# Side-chain preferences of an antibody Fv directed at SUSD2

The surface that this antibody Fv covers on human Sushi domain-containing protein 2 (SUSD2) consists mostly of loops, with a little strand and one face of a helix.

Target sequence: RLASAFGDPHFVTFDGTNFTFNGRGEYVLLEAALTDLRVQARAQPGTMSNGTETRGTGLTAVAVQEGNSDVVEVRLANRTGGLEVLLNQEVLSFTEQSWMDLKGMFLSVAAGDRVSIMLASGAGLEVSVQGPFLSVSVLLPEKFLTHTHGLLGTLNNDPTDDFTLHSGRVLPPGTSPQELFLFGANWTVHNASSL

Starting Fv: VH: QVTLVESGGGVVQPGRSLRLSCAFSGFSLSTLTYDVGWIRQAPGKGLEWVAEIWYDDDKKYNPALKSRFTISRDNSKNTLYLQMNSLRAEDTAVYFCARDIYYDSGWAFDIWGQGTTVTVSS VL: DIQMTQSPSFLSASVGDRVSITCKASQGISSYVAWYQQKPGKAPKLLIYDASTLQSGVPDRFSGSGSGTDFTLTISSLQPEDFATYYCQQLHSEPLTFGQGTKLEIK

This is the structural model for those sequences.
């Protein structure tokens, strides 16, 4: 099943719920205890040519770990305008080959602006450049059904509980934009949990 | 019913300092969906954004005023502050506090106080 | 800084007239525009946000349009209470600048 985050940033949950959340900081996109899968994203303001920050935000990095796998981060590259891949916080080079077989995951890079990650569980991520920000897609096999939390929602074929807080409390359908911001902020990654 | 009430304005000599307060009722400053800030209006002039403090305590300033003005808040008192130092004649204005509310496609200042007048003159 | 240029600066009109006020941004700001009404001695009042969305409690004779750099506030049939000064504001990036204002007076 597919969920995504892109643009300003727009989120499409695994069950098809759409929402926008212009947070700043690091957030849980997905946690799945079944395989100890964790996907986090960093959202930052846009930067104008004079260095001024915009109020709107977008994703600038995503990090993933499953169980005791390596930790992979994909982020916007400062100078080249493409993507930069970090393995356990060290930058990888793909000049000689477009793929790497890592602990618990397989990476491939296309054209320097798209990164695909396949995890041992069968979960997959695709990260690409979208304007000044990232676009992220997450694909989960059926075995993750009912096992997900975070900004990308619950994978249970019921979009009405996709706004489930960290505590397990569910925000009702028809939630106001102000309350959706509370949902987004509720999934903030704190320093101790950061990948 | 949401209300904002400014206080602390007055007549002050150039070079002096003044602290403005804005008391909020009908909502809590600790609510994550609101930012709060100050806008001023010199006599006969338009509106000028001064400063804003975000829900996460990040502070933003008009670059022309950043060196002299400090925004802060006390969530336990539900009060916003503006500390104005080294005041100049051009700082003479009505100072409004206002709530900046998030909508799903943007922001706007939806609730304003009535303003407090600061006059800087010798 | 993003400059917001309003025109006209002054507008004289009669009750029942249709009027339009424009605001031009010095660079693209998407739809991050608000419009305010201010009467003498009073605080501004929010009319329109997100360029075209009417604030709750604002009469439907007010409307907003535009995106990118060019924005318009329209009052379809002026009422006596609409004579005021109107401001646009960009909320795209800091500083959150206002237009210089448009004073709407009775003819």
């Amino acid at each position: 099943r597919l969920a995504s985050a892109f643009g300003d940033p727009h989120f499409v949950t695994f069950d098809g719920t759409n929402f926008t959340f212009n947070g700043r900081g690091e957030y849980v996109l997905l946690e799945a205890a079944l395989t100890d899968l964790r996907v986090q994203a960093r959202a930052q303001p846009g930067t104008m040519s004079n260095g001024t920050e915009t109020r709107g935000t977008g994703l600038t990095a995503v990090a993933v770990q499953e169980g005791n796998s390596d930790v992979v981060e994909v982020r916007l590259a400062n100078r080249t305008g493409g993507l930069e891949v970090l393995l356990n916080q060290e930058v990888l080079s793909f000049t000689e080959q477009s793929w790497m077989d890592l602990k618990g995951m397989f990476l491939s890079v296309a054209a320097g602006d798209r990164v695909s990650i396949m995890l041992a569980s069968g979960a997959g991520l695709e990260v690409s450049v979208q304007g000044p920000f990232l676009s992220v897609s997450v694909l989960l096999p059926e075995k993750f059904l009912t096992h997900t939390h975070g900004l990308l929602g619950t994978l249970n074929n019921d979009p009405t509980d996709d706004f489930t807080l960290h505590s397990g409390r569910v925000l009702p359908p028809g939630t106001s934009p102000q309350e959706l911001f509370l949902f987004g902020a509720n999934w903030t990654v704190h320093n101790a949990s950061s990948l | 019913q949401v209300t904002l009430v400014e206080s602390g304005g007055g007549v002050v000599q150039p070079g002096r300092s003044l602290r403005l307060s804005c008391a909020f009722s009908g909502f809590s400053l600790s609510t994550l969906t609101y930012d709060v800030g100050w806008i001023r209006q010199a006599p006969g002039k338009g509106l000028e954004w001064v400063a804003e403090i975000w829900y996460d305590d990040d502070k933003k300033y008009n670059p022309a005023l950043k060196s002299r003005f400090t925004i802060s808040r006390d969530n336990s008192k539900n009060t916003l502050y503006l500390q104005m130092n080294s005041l100049r004649a051009e700082d003479t204005a009505v100072y409004f506090c206002a709530r900046d509310i998030y909508y799903d496609s943007g922001w706007a200042f939806d609730i304003w106080g009535q303003g407090t007048t600061v006059t800087v003159s010798s | 800084d993003i400059q917001m240029t309003q025109s006209p600066s002054f507008l004289s009109a009669s009750v029942g007239d249709r009027v339009s006020i424009t605001c031009k941004a010095s660079q693209g700001i998407s739809s991050y525009v608000a419009w305010y009404q201010q009467k003498p001695g009073k605080a501004p009042k929010l009319l329109i946000y997100d360029a075209s969305t009417l604030q709750s409690g604002v009469p439907d004779r007010f409307s907003g349009s535009g995106s990118g750099t060019d924005f318009t506030l329209t009052i379809s049939s002026l009422q006596p209470e609409d004579f005021a000064t109107y401001y646009c504001q960009q909320l795209h990036s800091e500083p959150l600048t206002f237009g210089q204002g448009t004073k709407l007076e009775i003819k």

Binder residues carry the prefix H: (heavy chain) or L: (light chain), and target residues have none. Numbering runs sequentially along each chain and follows no antibody scheme. All structures and binding outcomes described here are computed, not measured.

## 1. H:Leu32Ile and H:Tyr55Asp

The first round alters CDR-H1 and CDR-H2 of the starting design, whose placement on the target is too uncertain to assign contacts. Carrying H:Leu32Ile and H:Tyr55Asp, the Fv is predicted to bind much as before. Its placement remains unresolved, and neither mutation is kept.

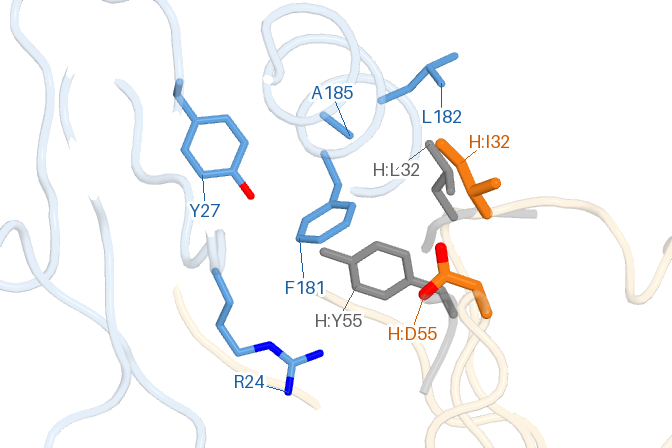
H:Leu32Ile and H:Tyr55Asp, with old side chains gray, new ones orange, and target residues Arg24, Tyr27, Phe181, Leu182 and Ala185 blue. These views use one predicted model apiece and draw its polar contacts as dashes; the discussion ignores those that don't recur across predictions.

## 2. H:Asp58Glu and H:Ile101Gly

The starting design is next changed by H:Asp58Glu, which lengthens an acid in CDR-H2, and H:Ile101Gly, which removes a side chain from CDR-H3. What follows is a predicted impairment of binding. No reliable contacts are available to explain it, and both mutations are dropped.

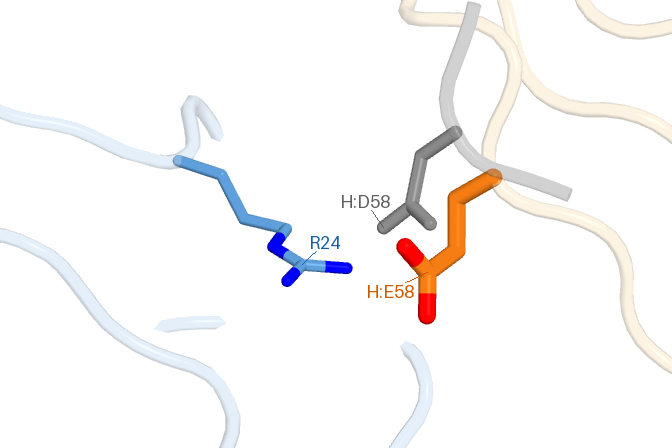
H:Asp58Glu beside target Arg24.

## 3. H:Thr33Gly and H:Ile101Arg

H:Thr33Gly in CDR-H1 and H:Ile101Arg in CDR-H3 replace two branched residues whose contacts are likewise unknown. Set against the starting design, the variant shows superior computed binding and becomes the current lead.

The Fv now adopts a defined pose, although H:Gly33 only grazes Phe181 and H:Arg101 has no persistent partner on the target. The benefit may therefore come through loop conformation, and cannot be assigned to either mutation alone.

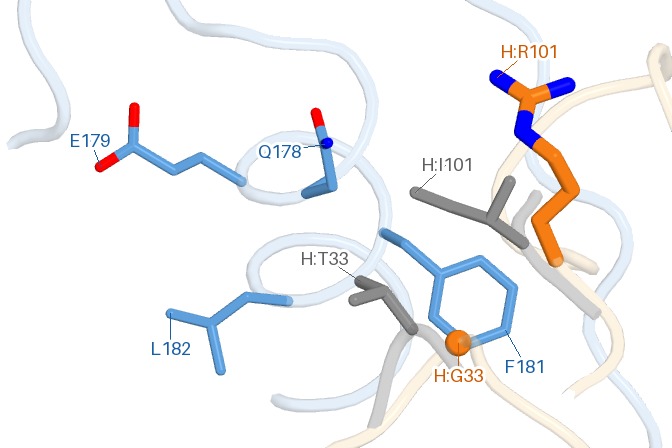
H:Thr33Gly and H:Ile101Arg with target Gln178, Glu179, Phe181 and Leu182.

## 4. H:Lys60Gln

In CDR-H2, H:Lys60 forms a salt bridge with Glu53 on a target loop. The prediction for H:Lys60Gln is no change in binding, and lysine stays.

Glutamine scarcely reaches Glu53, but contacts gained elsewhere may compensate: H:Tyr34 rests against Gln178, while H:Tyr102 and L:Tyr32 hydrogen-bond to Arg24 and Asp8, respectively.

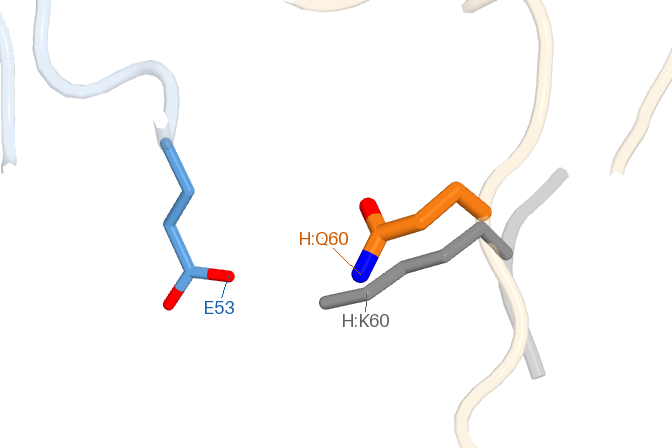
H:Lys60Gln with target Glu53.

## 5. L:Ser93Lys

L:Ser93 in CDR-L3 lightly brushes Met48, Thr52, Glu53 and Thr54. The L:Ser93Lys variant is expected to show far weaker binding than the current lead, and is set aside. It has no dependable pose, but one possibility is that a long side chain cannot fit so near this loop, however attractive the charge of Glu53.

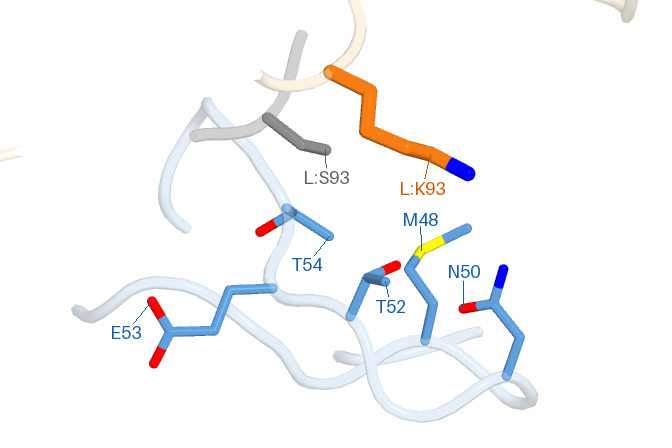
L:Ser93Lys with target Met48, Asn50, Thr52, Glu53 and Thr54.

## 6. H:Tyr103Trp

H:Tyr103 in CDR-H3 lies against Pro177, Gln178 and Phe181 on the target helix and hydrogen-bonds to Gln178. Carrying H:Tyr103Trp, the Fv is modelled as a weaker binder than the current lead. Its placement becomes uncertain, suggesting that the larger indole fits this surface poorly. Tyrosine is retained.

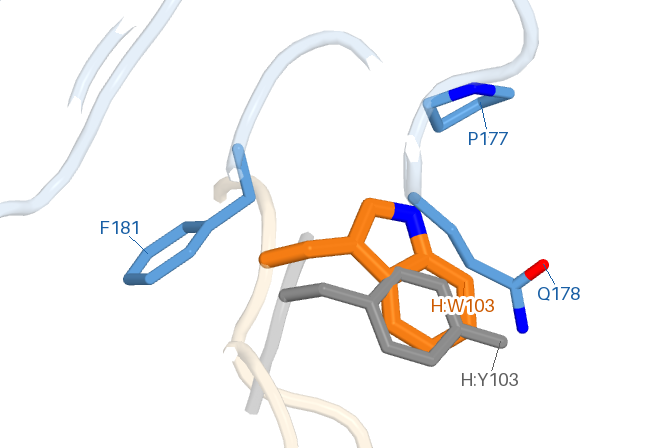
H:Tyr103Trp with target Pro177, Gln178 and Phe181.

## 7. H:Tyr55Phe

H:Tyr55Phe removes the hydroxyl from a CDR-H2 ring that touches Phe181. No net effect on modelled binding follows, and the mutation is not adopted.

Phenylalanine still meets Phe181, so the hydroxyl appears dispensable. Gln178 exchanges its hydrogen bond with H:Tyr103 for one with H:Tyr34, and L:Tyr32 gains one to Asp8.

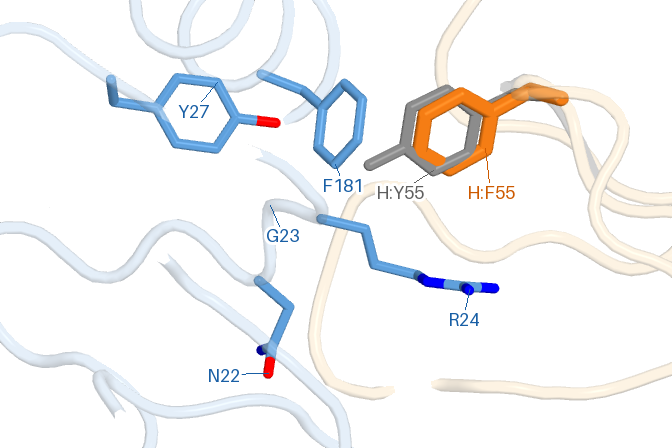
H:Tyr55Phe with target Asn22, Gly23, Arg24, Tyr27 and Phe181.

## 8. H:Tyr103His

H:Tyr103His puts a smaller, more polar ring where tyrosine contacts Pro177, Gln178 and Phe181. Compared with the current lead, its predicted binding is far inferior, and it is discarded. No settled pose emerges, perhaps because imidazole covers the nonpolar proline and phenylalanine too poorly.

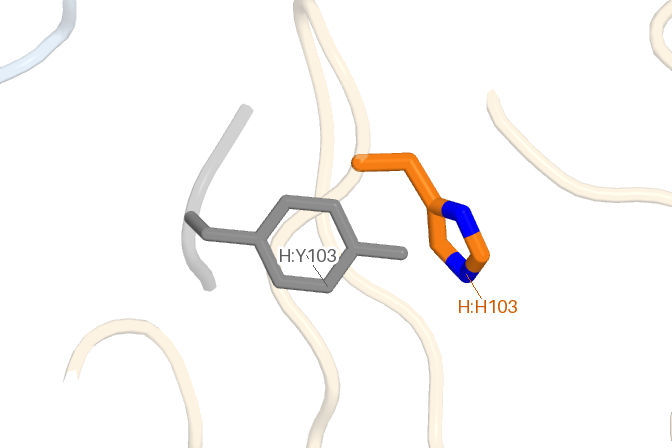
H:Tyr103His, with the old binder overlaid on the new pose and no target residue near enough to draw.

## 9. H:Lys60Arg

H:Lys60Arg preserves the positive charge that pairs with Glu53. The computed result is a gain in binding, and this variant becomes the current lead.

The salt bridge persists, while H:Trp54 now packs against Pro45 and H:Asp56 against Arg24. Arginine's longer reach and broad guanidinium group may hold Glu53 in a geometry that seats the rest of CDR-H2 more closely.

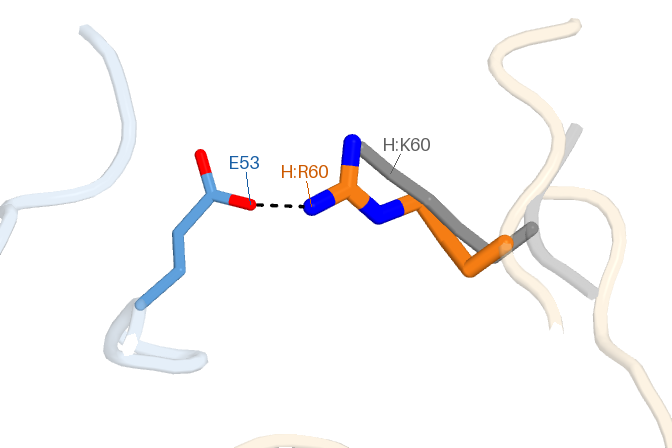
H:Lys60Arg with target Glu53.

## 10. H:Arg60Glu

H:Arg60Glu reverses the charge on the binder's side of the Glu53 salt bridge. The variant is predicted to show weaker binding than the current lead, so arginine stays. The Fv can no longer be placed reliably, which is consistent with repulsion between two carboxylates.

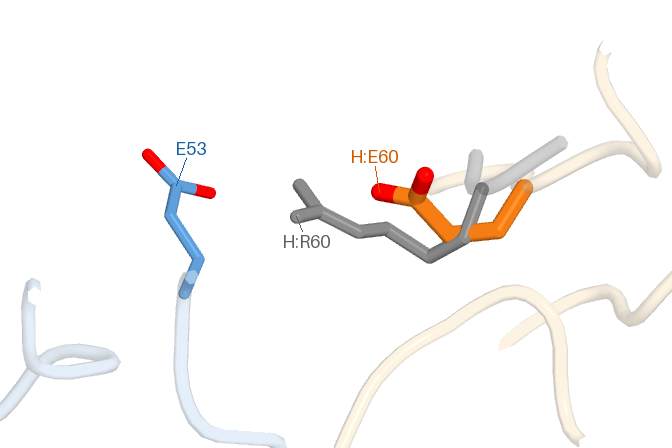
H:Arg60Glu with target Glu53.

## 11. L:Glu94Tyr

L:Glu94 in CDR-L3 sits close to the like charge of Glu53. Carrying L:Glu94Tyr, the Fv is expected to be a far stronger binder, and it takes over as the current lead.

L:Tyr94 lies against Arg55 and shares a backbone-to-backbone hydrogen bond with Glu53. H:Arg60 also packs against Glu53, and H:Arg101 gains a backbone hydrogen bond to Arg55. In exchange, H:Tyr55 loses its hydrogen bond to the Arg24 backbone, and L:Leu96 its contact with Arg55. Relief of repulsion and aromatic packing against arginine plausibly both contribute.

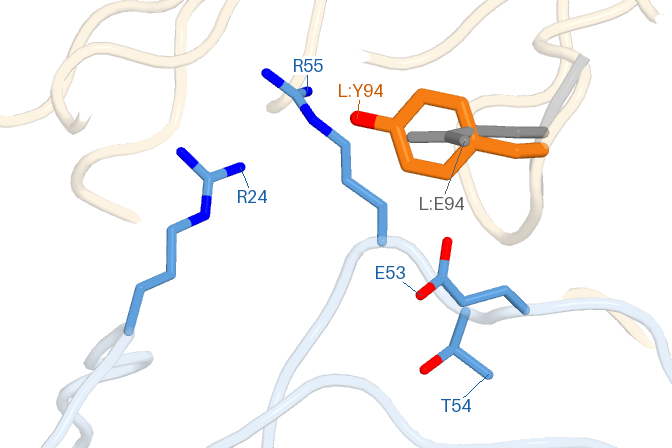
L:Glu94Tyr with target Arg24, Glu53, Thr54 and Arg55.

## 12. H:Arg60Gln

H:Arg60Gln neutralizes a residue that now both packs against Glu53 and pairs with its charge. What follows is a large predicted impairment, and the mutation is rejected.

Glutamine offers Glu53 only a hydrogen bond. Arg24 trades its salt bridge with H:Asp35 for bridges with H:Asp56 and H:Asp58, and packing is lost between H:Trp54 and Pro45 and between H:Tyr55 and Arg24. Since glutamine matches lysine in round 4, charge alone is an unlikely explanation; arginine's shape, or the changed background, probably matters too.

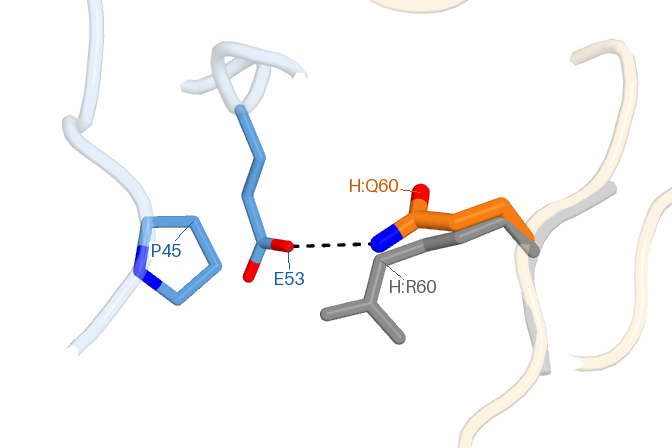
H:Arg60Gln with target Pro45 and Glu53.

## 13. H:Trp107Asn

H:Trp107 in CDR-H3 covers Arg55 and Gly56. Set against the current lead, the H:Trp107Asn variant has inferior modelled binding and is not kept.

Asparagine makes a backbone hydrogen bond to Arg55, but the salt bridges from H:Asp35 and H:Glu52 to that residue disappear. New contacts, including hydrogen bonds from H:Tyr102 to Thr57 and H:Ser105 to Asp8, apparently do not compensate. The indole may help hold Arg55 against its acidic partners.

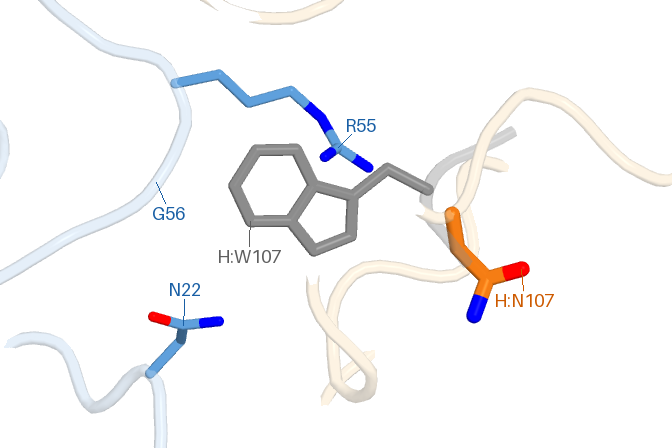
H:Trp107Asn with target Asn22, Arg55 and Gly56.

## 14. H:Tyr103Leu

H:Tyr103Leu substitutes an aliphatic side chain for the ring spanning Pro177, Gln178 and Phe181. The prediction is a loss of binding, leaving the current lead unchanged.

Leucine merely skims Pro177. H:Tyr34 gains contact with Gln178, while Arg24 loses packing and shifts its salt bridge from H:Asp35 to H:Asp56. Together with the tryptophan and histidine variants, this suggests that neither hydrophobicity nor aromaticity suffices without tyrosine's particular shape and polarity.

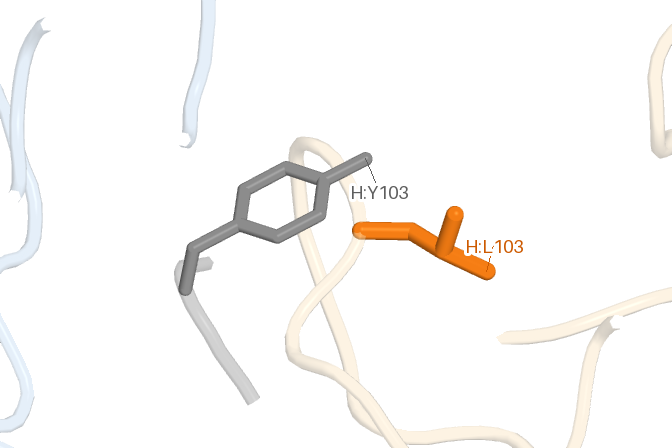
H:Tyr103Leu, with the old binder superimposed on the new pose and no target residue within drawing distance.

## The resulting interface

The best design comes from round 11 and carries H:Thr33Gly, H:Lys60Arg, H:Ile101Arg and L:Glu94Tyr. It is predicted to bind far better than the starting Fv, through a well-defined interface.

Final Fv: VH: QVTLVESGGGVVQPGRSLRLSCAFSGFSLSTLGYDVGWIRQAPGKGLEWVAEIWYDDDKRYNPALKSRFTISRDNSKNTLYLQMNSLRAEDTAVYFCARDRYYDSGWAFDIWGQGTTVTVSS VL: DIQMTQSPSFLSASVGDRVSITCKASQGISSYVAWYQQKPGKAPKLLIYDASTLQSGVPDRFSGSGSGTDFTLTISSLQPEDFATYYCQQLHSYPLTFGQGTKLEIK

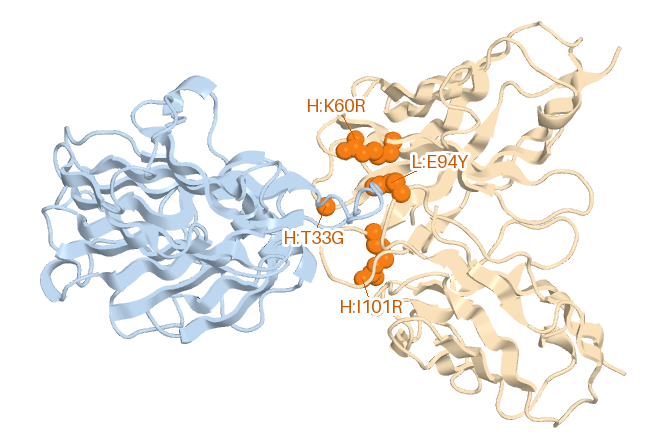
The final complex, with the target pale blue, the binder pale orange and the side chains that differ from the start as orange spheres.

On the target loops, the predictions favor complementary charges flanked by aromatic rings. Arg55 pairs with H:Asp35, H:Glu52 and H:Asp100 and is covered by H:Tyr102, H:Trp107 and L:Tyr94. Arg24 also pairs with H:Asp35 and meets the rings of H:Trp54, H:Tyr55 and H:Tyr102. Glu53 is best served by arginine at H:60 and tyrosine at L:94.

On the helix, the predictions favor tyrosine at H:103, with H:Leu32 and either tyrosine or phenylalanine at H:55 against Phe181. H:Gly33 and H:Arg101 are supported only as a pair. The choices predicted to weaken binding are acids near Glu53, lysine in place of the small L:Ser93, glutamine in place of H:Arg60, asparagine in place of H:Trp107, and tryptophan, histidine or leucine at H:103.